Side-chain swaps in a nanobody against a CENP-V/GFA domain protein

The target, a CENP-V/GFA domain-containing protein from Pleosporineae: MTDPAPTKPPLPVFDPQNCQTYPASCHCGIVQYSVLLSPPLAESKVVSCNCSICTRNGYLLVYPERSQLQVKSGEEMLRGYSFGRKRNLHRFCGSCGSAVWFDPRMAEFGDAPPDLLGVNVRMLHGVKVEELDVVHVEDTNL

The starting nanobody (VHH): QVQLVESGGGLVQAGGSLRLSCAASGSTLGDYGMGWYRQAPGKQRELVAAIGIYGNLYYADSVKGRFTLSRDNAKNTVYLQMNSLKPEDTAVYYCNVFGEDSYWGQGTQVTVSS

Co-folded model of the target and the binder:
Amino acid sequence: MTDPAPTKPPLPVFDPQNCQTYPASCHCGIVQYSVLLSPPLAESKVVSCNCSICTRNGYLLVYPERSQLQVKSGEEMLRGYSFGRKRNLHRFCGSCGSAVWFDPRMAEFGDAPPDLLGVNVRMLHGVKVEELDVVHVEDTNL
Amino acid sequence: QVQLVESGGGLVQAGGSLRLSCAASGSTLGDYGMGWYRQAPGKQRELVAAIGIYGNLYYADSVKGRFTLSRDNAKNTVYLQMNSLKPEDTAVYYCNVFGEDSYWGQGTQVTVSS
Repeated sequence: MTDPAPTKPPLPVFDPQNCQTYPASCHCGIVQYSVLLSPPLAESKVVSCNCSICTRNGYLLVYPERSQLQVKSGEEMLRGYSFGRKRNLHRFCGSCGSAVWFDPRMAEFGDAPPDLLGVNVRMLHGVKVEELDVVHVEDTNL
Repeated sequence: QVQLVESGGGLVQAGGSLRLSCAASGSTLGDYGMGWYRQAPGKQRELVAAIGIYGNLYYADSVKGRFTLSRDNAKNTVYLQMNSLKPEDTAVYYCNVFGEDSYWGQGTQVTVSS
């Protein structure tokens, strides 16, 4: 009897009294943004997905709402990549290649709220990856 | 913290050249990604050229091959060499650092007559 595949943790409920904004950027510093997380990252479960794009980009993911991410500067450098059924739009810096987030384009595809992004926490400033509470999940990007 | 002063703008005929300078004080420019932006009347500010912390360059398609961005860390200054200028390059040009605390200079007017 095989164990069931690991599942993603439930999305946390946003608590304005327990949140933190994190500066983030691509490696070369051109694309600058911020991510508001509730709970703060040290209290969050961070998803490591074994699908091909997540593995190759090394994503460590949290799923804030679109409004919780604000591009500060350098948006002109952002590029997009989609594959397969071309639903998820993976954003990266066109100069240094850093994978910053992906956009499942939930509103465009008629998904119910909330309208989430998959944000790569590796780009958040001051993150110590070894201190993250990482949950390993199986998620087929099919 | 970083104070930026743009200079080098002016009136020039189409096909001409200008060199813009962005001099910084209060911090070292080499610690930041830097960008040149322009804003024409009634339009949003747009990024036209950028340099990352490690020297990687970006140019908007509208200026590729005509504009060259360089950085002189000894002088704490970034330059934008603008060649083959067109009337559509007319705008106020600004330099800024990339980051949460944007540091806008006063801008320098570039006017390209046909």

The site comprised the target's loop from His27 to Ile30, strand residues Gln32, Lys72, Ser73 and Arg79, helical Glu76 and Met77, and further loop residues Gly74, Ser95 and Cys96. Every structure and outcome here was computed, and none was measured. All swaps were in the nanobody, which is numbered sequentially rather than by an antibody scheme.

Trial 1. F98M replaced a CDR3 phenylalanine that lay against the target's Ile30, Gln32, Ser73 and Gly74. Versus the starting design, it was predicted to bind far better, and it became the running best. Met98 kept only Ile30 and Ser73, while the binder's Asn56 gained packing against target Ser95. A flexible chain may have suited this surface better than a rigid ring.

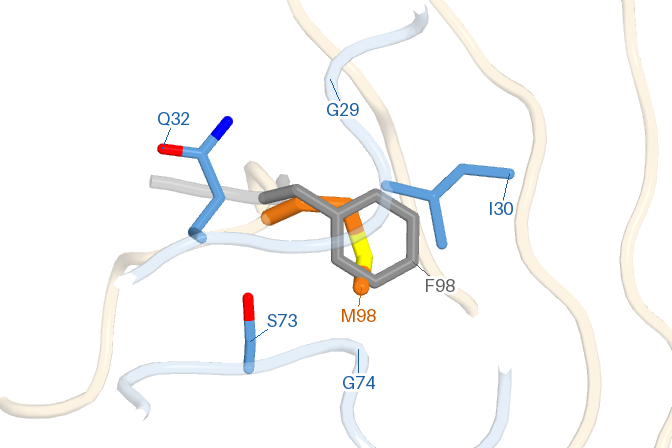
F98M near target Ile30, Gln32, Ser73 and Gly74, with the old side chain gray, the new one orange and target residues blue. In every panel, a dashed line is a polar contact in that particular model; some don't hold up in repeat predictions, and the text doesn't count them.

Trial 2. G33L changed a CDR1 glycine that grazed target Gly29, and Y54F changed a CDR2 tyrosine resting on target His27. The predicted binding outcome, against the running best, was a large loss. No reliable pose emerged. Either the added bulk or the missing hydroxyl could have been responsible.

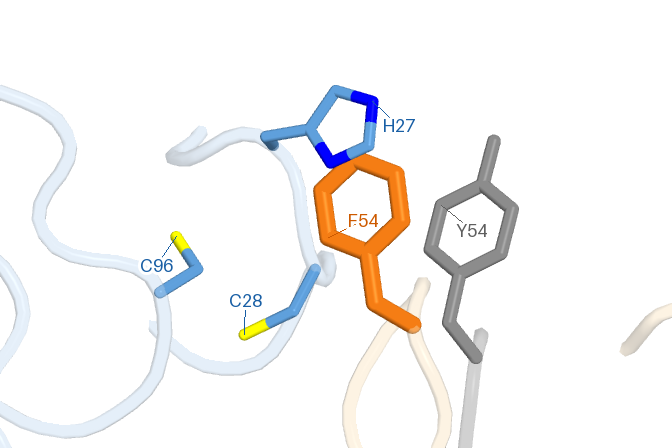
Y54F, overlaid on the earlier pose, near target His27, Cys28 and Cys96.

Trial 3. G52Y and N56V both lay in CDR2, where Gly52 brushed target Cys28 and Ile30, and Asn56 packed against Cys28 and Ser95 and hydrogen-bonded to the latter. The computed binding outlook was strongly negative. The nanobody could not be placed with confidence. Tyrosine may have crowded the loop, and valine has no side-chain group for hydrogen bonding, but these effects were not separated.

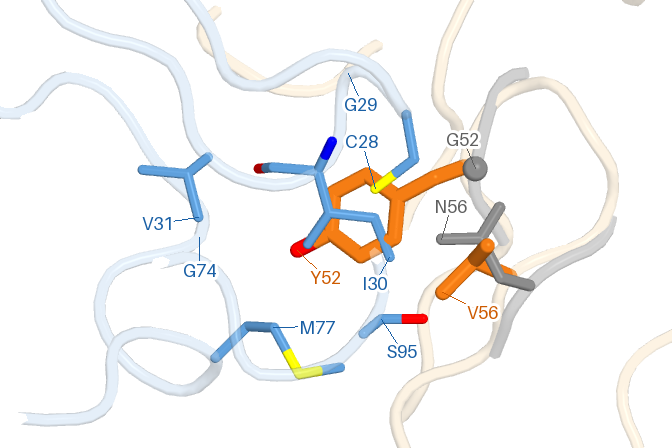
G52Y and N56V, overlaid on the earlier pose, near target Cys28, Ile30 and Ser95.

Trial 4. Y54F, now alone, removed the hydroxyl from the ring lying on target His27. The outcome was a large predicted loss of binding, with no dependable pose. This swap could therefore have accounted for trial 2 by itself. The hydroxyl apparently mattered, although the contacts showed no hydrogen bond to explain why.

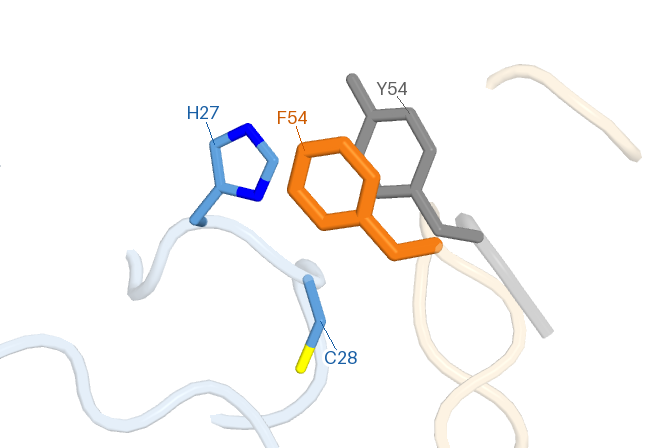
Y54F, overlaid on the earlier pose, beside target His27 and Cys28.

Trial 5. N56D exchanged the amide that touched target Cys28 and hydrogen-bonded to Ser95 for a carboxylate. It gave a much worse predicted binder, whose placement was uncertain. Aspartate is nearly the same shape as asparagine but is charged and cannot donate a side-chain hydrogen bond. The position probably needed a neutral donor, which valine also lacked.

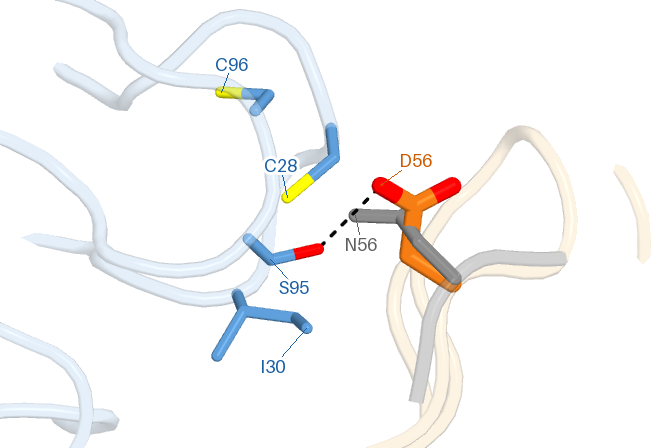
N56D near target Cys28, Ser95 and Cys96.

Trial 6. G99E added a side chain to a CDR3 glycine whose backbone hydrogen-bonded to target Ser73. The mutant was classed as strongly affinity-reducing in the prediction, and no trustworthy pose was found. The backbone bond may have depended on the close approach or unusual conformation that glycine allows.

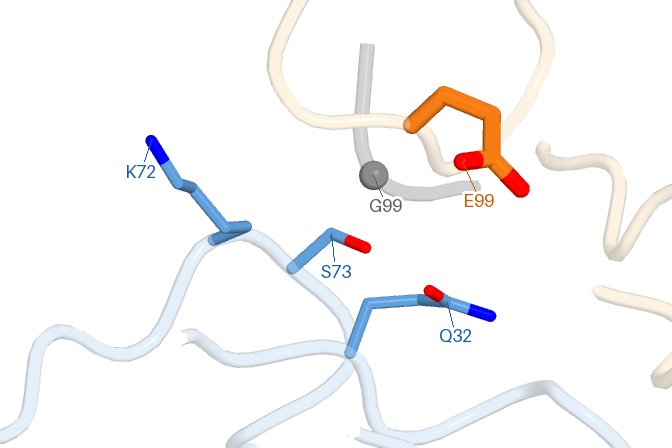
G99E, overlaid on the earlier pose, near target Gln32, Lys72 and Ser73.

Trial 7. Y58H altered a CDR2 tyrosine packed against target Glu76 and Met77, and D101N altered a CDR3 aspartate lightly touching target Lys72. Versus the running best, the pair was predicted to bind far worse. His58 retained only Met77, Asn101 hydrogen-bonded to the Lys72 backbone, and the binder's Asn56 lost its packing on Ser95. A polar ring beside methionine, or the removal of a negative charge near lysine, may have outweighed the new bond.

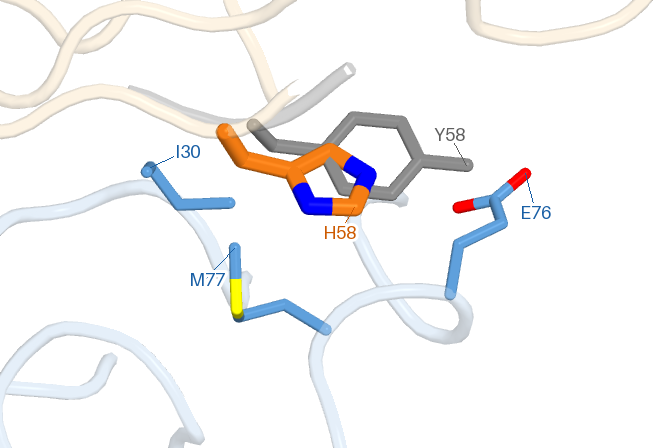
Y58H near target Ile30, Glu76 and Met77.

Trial 8. G52M enlarged the glycine skimming target Cys28 and Ile30, while Y58L replaced the ring on target Glu76 and Met77. The computed outcome for binding was a large loss, and the pose was unresolved. As in trial 3, crowding at binder position 52 was plausible, though leucine could have contributed.

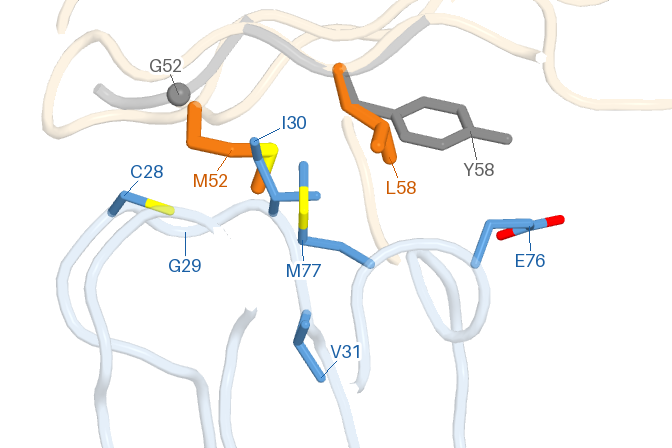
G52M and Y58L, overlaid on the earlier pose, near target Cys28, Ile30, Glu76 and Met77.

Trial 9. Y58F took the hydroxyl from the tyrosine against target Glu76 and Met77. The predicted binding outlook was about neutral, and the running best stood. Phe58 preserved both contacts, suggesting that this hydroxyl, unlike that of the binder's Tyr54, added little.

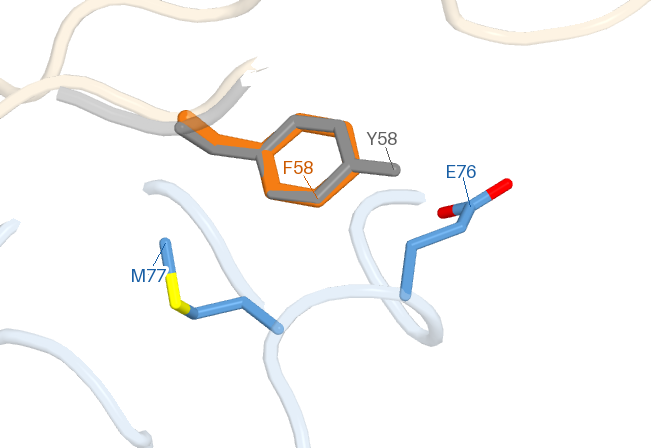
Y58F beside target Glu76 and Met77.

Trial 10. I53W changed a CDR2 isoleucine that packed on target Cys28 and shared a backbone-to-backbone hydrogen bond with it. The outcome was a large loss of predicted binding, without a credible pose. The broad, rigid indole may have kept the two backbones from meeting.

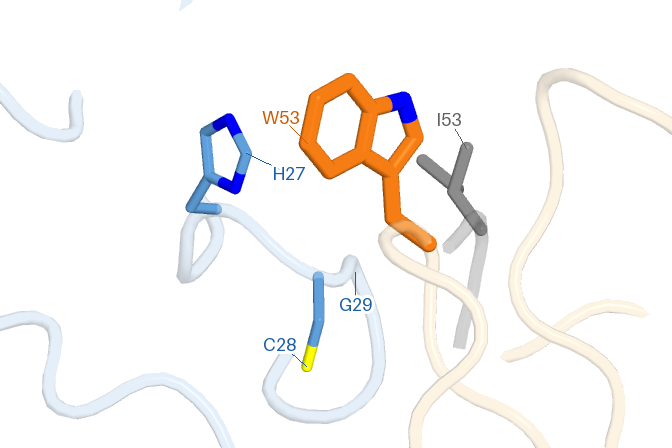
I53W, overlaid on the earlier pose, near target His27, Cys28 and Gly29.

Trial 11. G33A added a methyl group to the CDR1 glycine that just reached target Gly29. It gave a better predicted binder and became the running best. Ala33 packed against both Gly29 and Ile30 of the target, probably filling a small gap. Whether the larger leucine could fit remained unknown, since it had been tried only with Y54F.

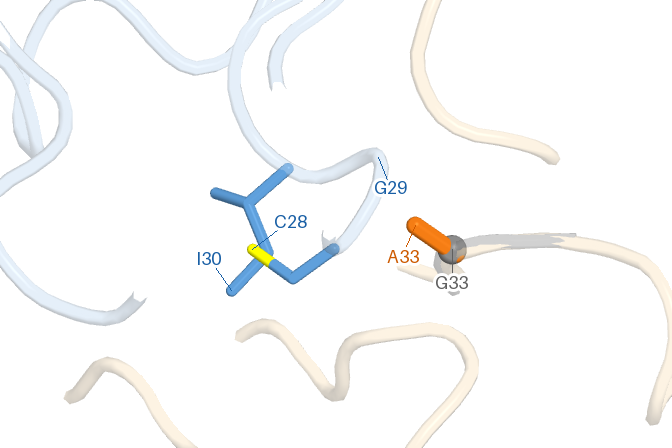
G33A near target Cys28, Gly29 and Ile30.

Trial 12. I53R replaced the isoleucine that packed against and backbone-bonded to target Cys28, and Y58F again changed the ring on target Glu76 and Met77. The mutant was classed as roughly affinity-neutral in the prediction and was not carried forward. Phe58 kept its contacts. Arg53 lost the packing on Cys28 but held the backbone bond and added a hydrogen bond to the target's His27 backbone. Unlike tryptophan, flexible arginine apparently left room for the backbones to pair.

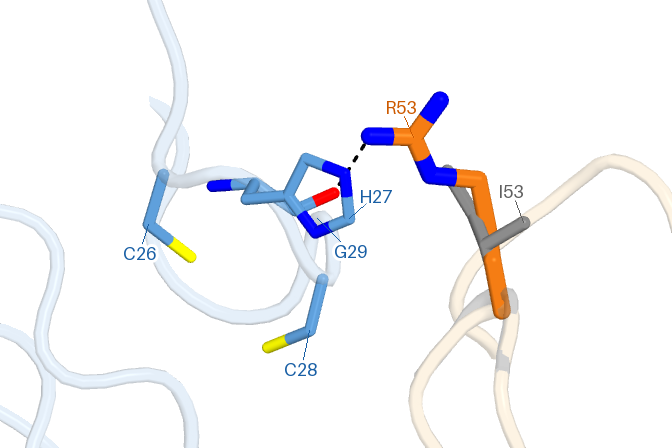
I53R near target Cys26, His27, Cys28 and Gly29.

Trial 13. G52E and G99F replaced two glycines, the first marginally touching target Cys28 and Ile30, the second bonded through its backbone to target Ser73. Versus the running best, the variant was expected to bind far worse. It had no convincing pose. Either side chain might have obstructed a close approach.

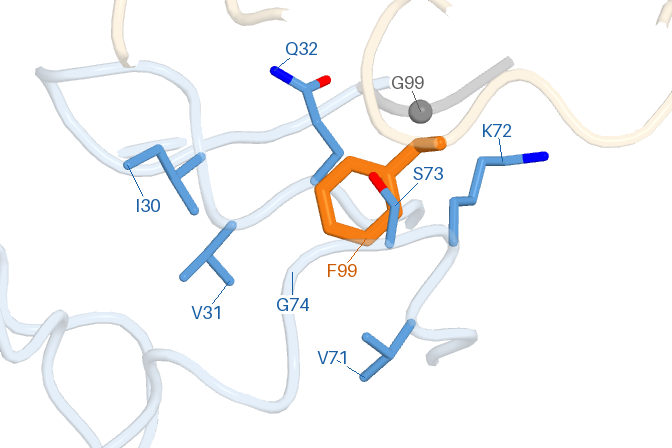
G99F, overlaid on the earlier pose, near target Gln32, Lys72, Ser73 and Gly74.

Trial 14. L57Q changed a CDR2 leucine at the edge of target Met77, and G99Y changed the glycine hydrogen-bonded to target Ser73. The predicted binding outcome was a large loss. Gln57 only brushed Met77 and Ser95. Tyr99 grazed Gln32 and lost the Ser73 bond, while the binder's Met98 gained a backbone hydrogen bond to Gln32. This suggested a displaced CDR3, consistent with the other swaps of Gly99, although glutamine may have shared the blame.

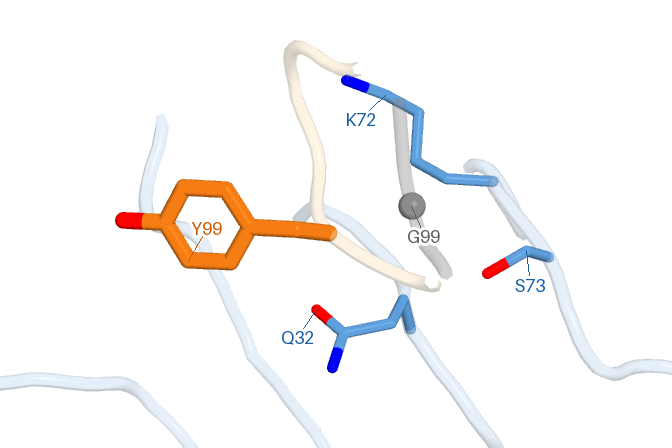
G99Y near target Gln32, Lys72 and Ser73.

Trial 15. L57I altered the leucine that grazed target Met77, and Y58A cut back the tyrosine on target Glu76 and Met77. The computed binding outlook was positive, and the pair joined the running best. Ile57 lightly touched Ser95, and Ala58 packed on Met77. The binder's framework Leu47 gained a backbone hydrogen bond to Glu76 and packing against Met77. Removing the ring may have let the framework settle closer to the helix, but neither swap was tested alone.

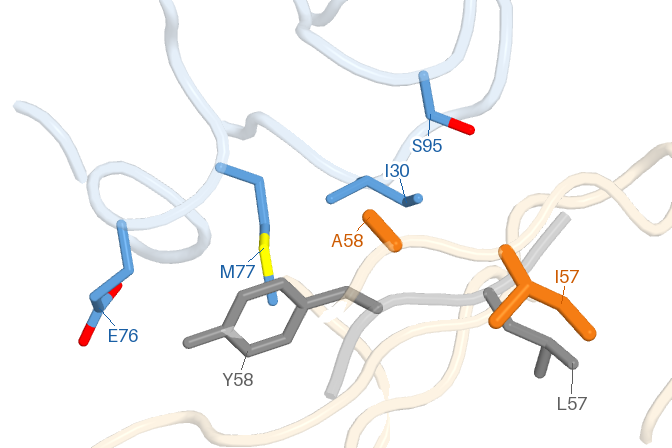
L57I and Y58A near target Ile30, Glu76, Met77 and Ser95.

The best design overall carried G33A, L57I, Y58A and F98M, and was predicted to bind far better than the start, with a confidently modelled interface.

Its sequence: QVQLVESGGGLVQAGGSLRLSCAASGSTLGDYAMGWYRQAPGKQRELVAAIGIYGNIAYADSVKGRFTLSRDNAKNTVYLQMNSLKPEDTAVYYCNVMGEDSYWGQGTQVTVSS

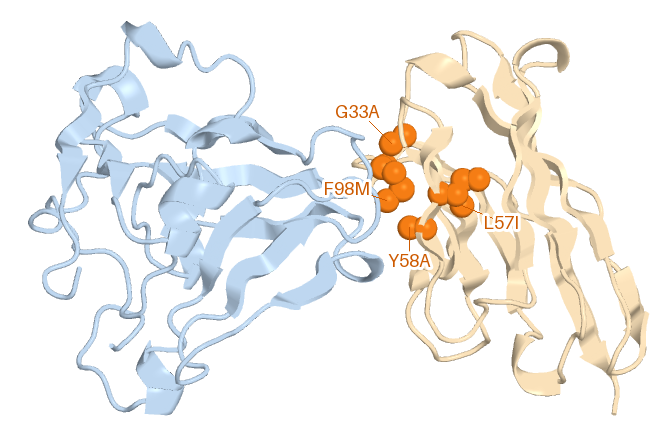
The final complex, with the target pale blue, the binder pale orange and the side chains that differ from the start as orange spheres.

The predictions favored a close fit around the target's His27 to Ile30 loop. There the binder's Tyr54, with its hydroxyl intact, lay on His27, and the small Ala33 and Ala50 met Gly29 and Ile30. Binder position 53 paired backbones with Cys28, accepting isoleucine or arginine, while the neutral amide of Asn56 bonded to target Ser95. In CDR3, the predictions favored flexible, nonpolar Met98 against target Ile30 and Ser73, and Gly99 for the backbone bond to Ser73.

At the target's Glu76 and Met77, the binder needed no ring at position 58: alanine, together with Ile57, was favored, and Leu47 supplied packing and a backbone bond. The binder's Asp61 formed a salt bridge with target Arg79, though its Lys64 placed a like charge nearby, and neither position was varied.

The predictions disfavored phenylalanine at binder position 54, aspartate at 56, tryptophan at 53 and every replacement tried for Gly99. Large side chains at 52 and the pairing of Y58H with D101N also looked best avoided, though that evidence came only from combined swaps.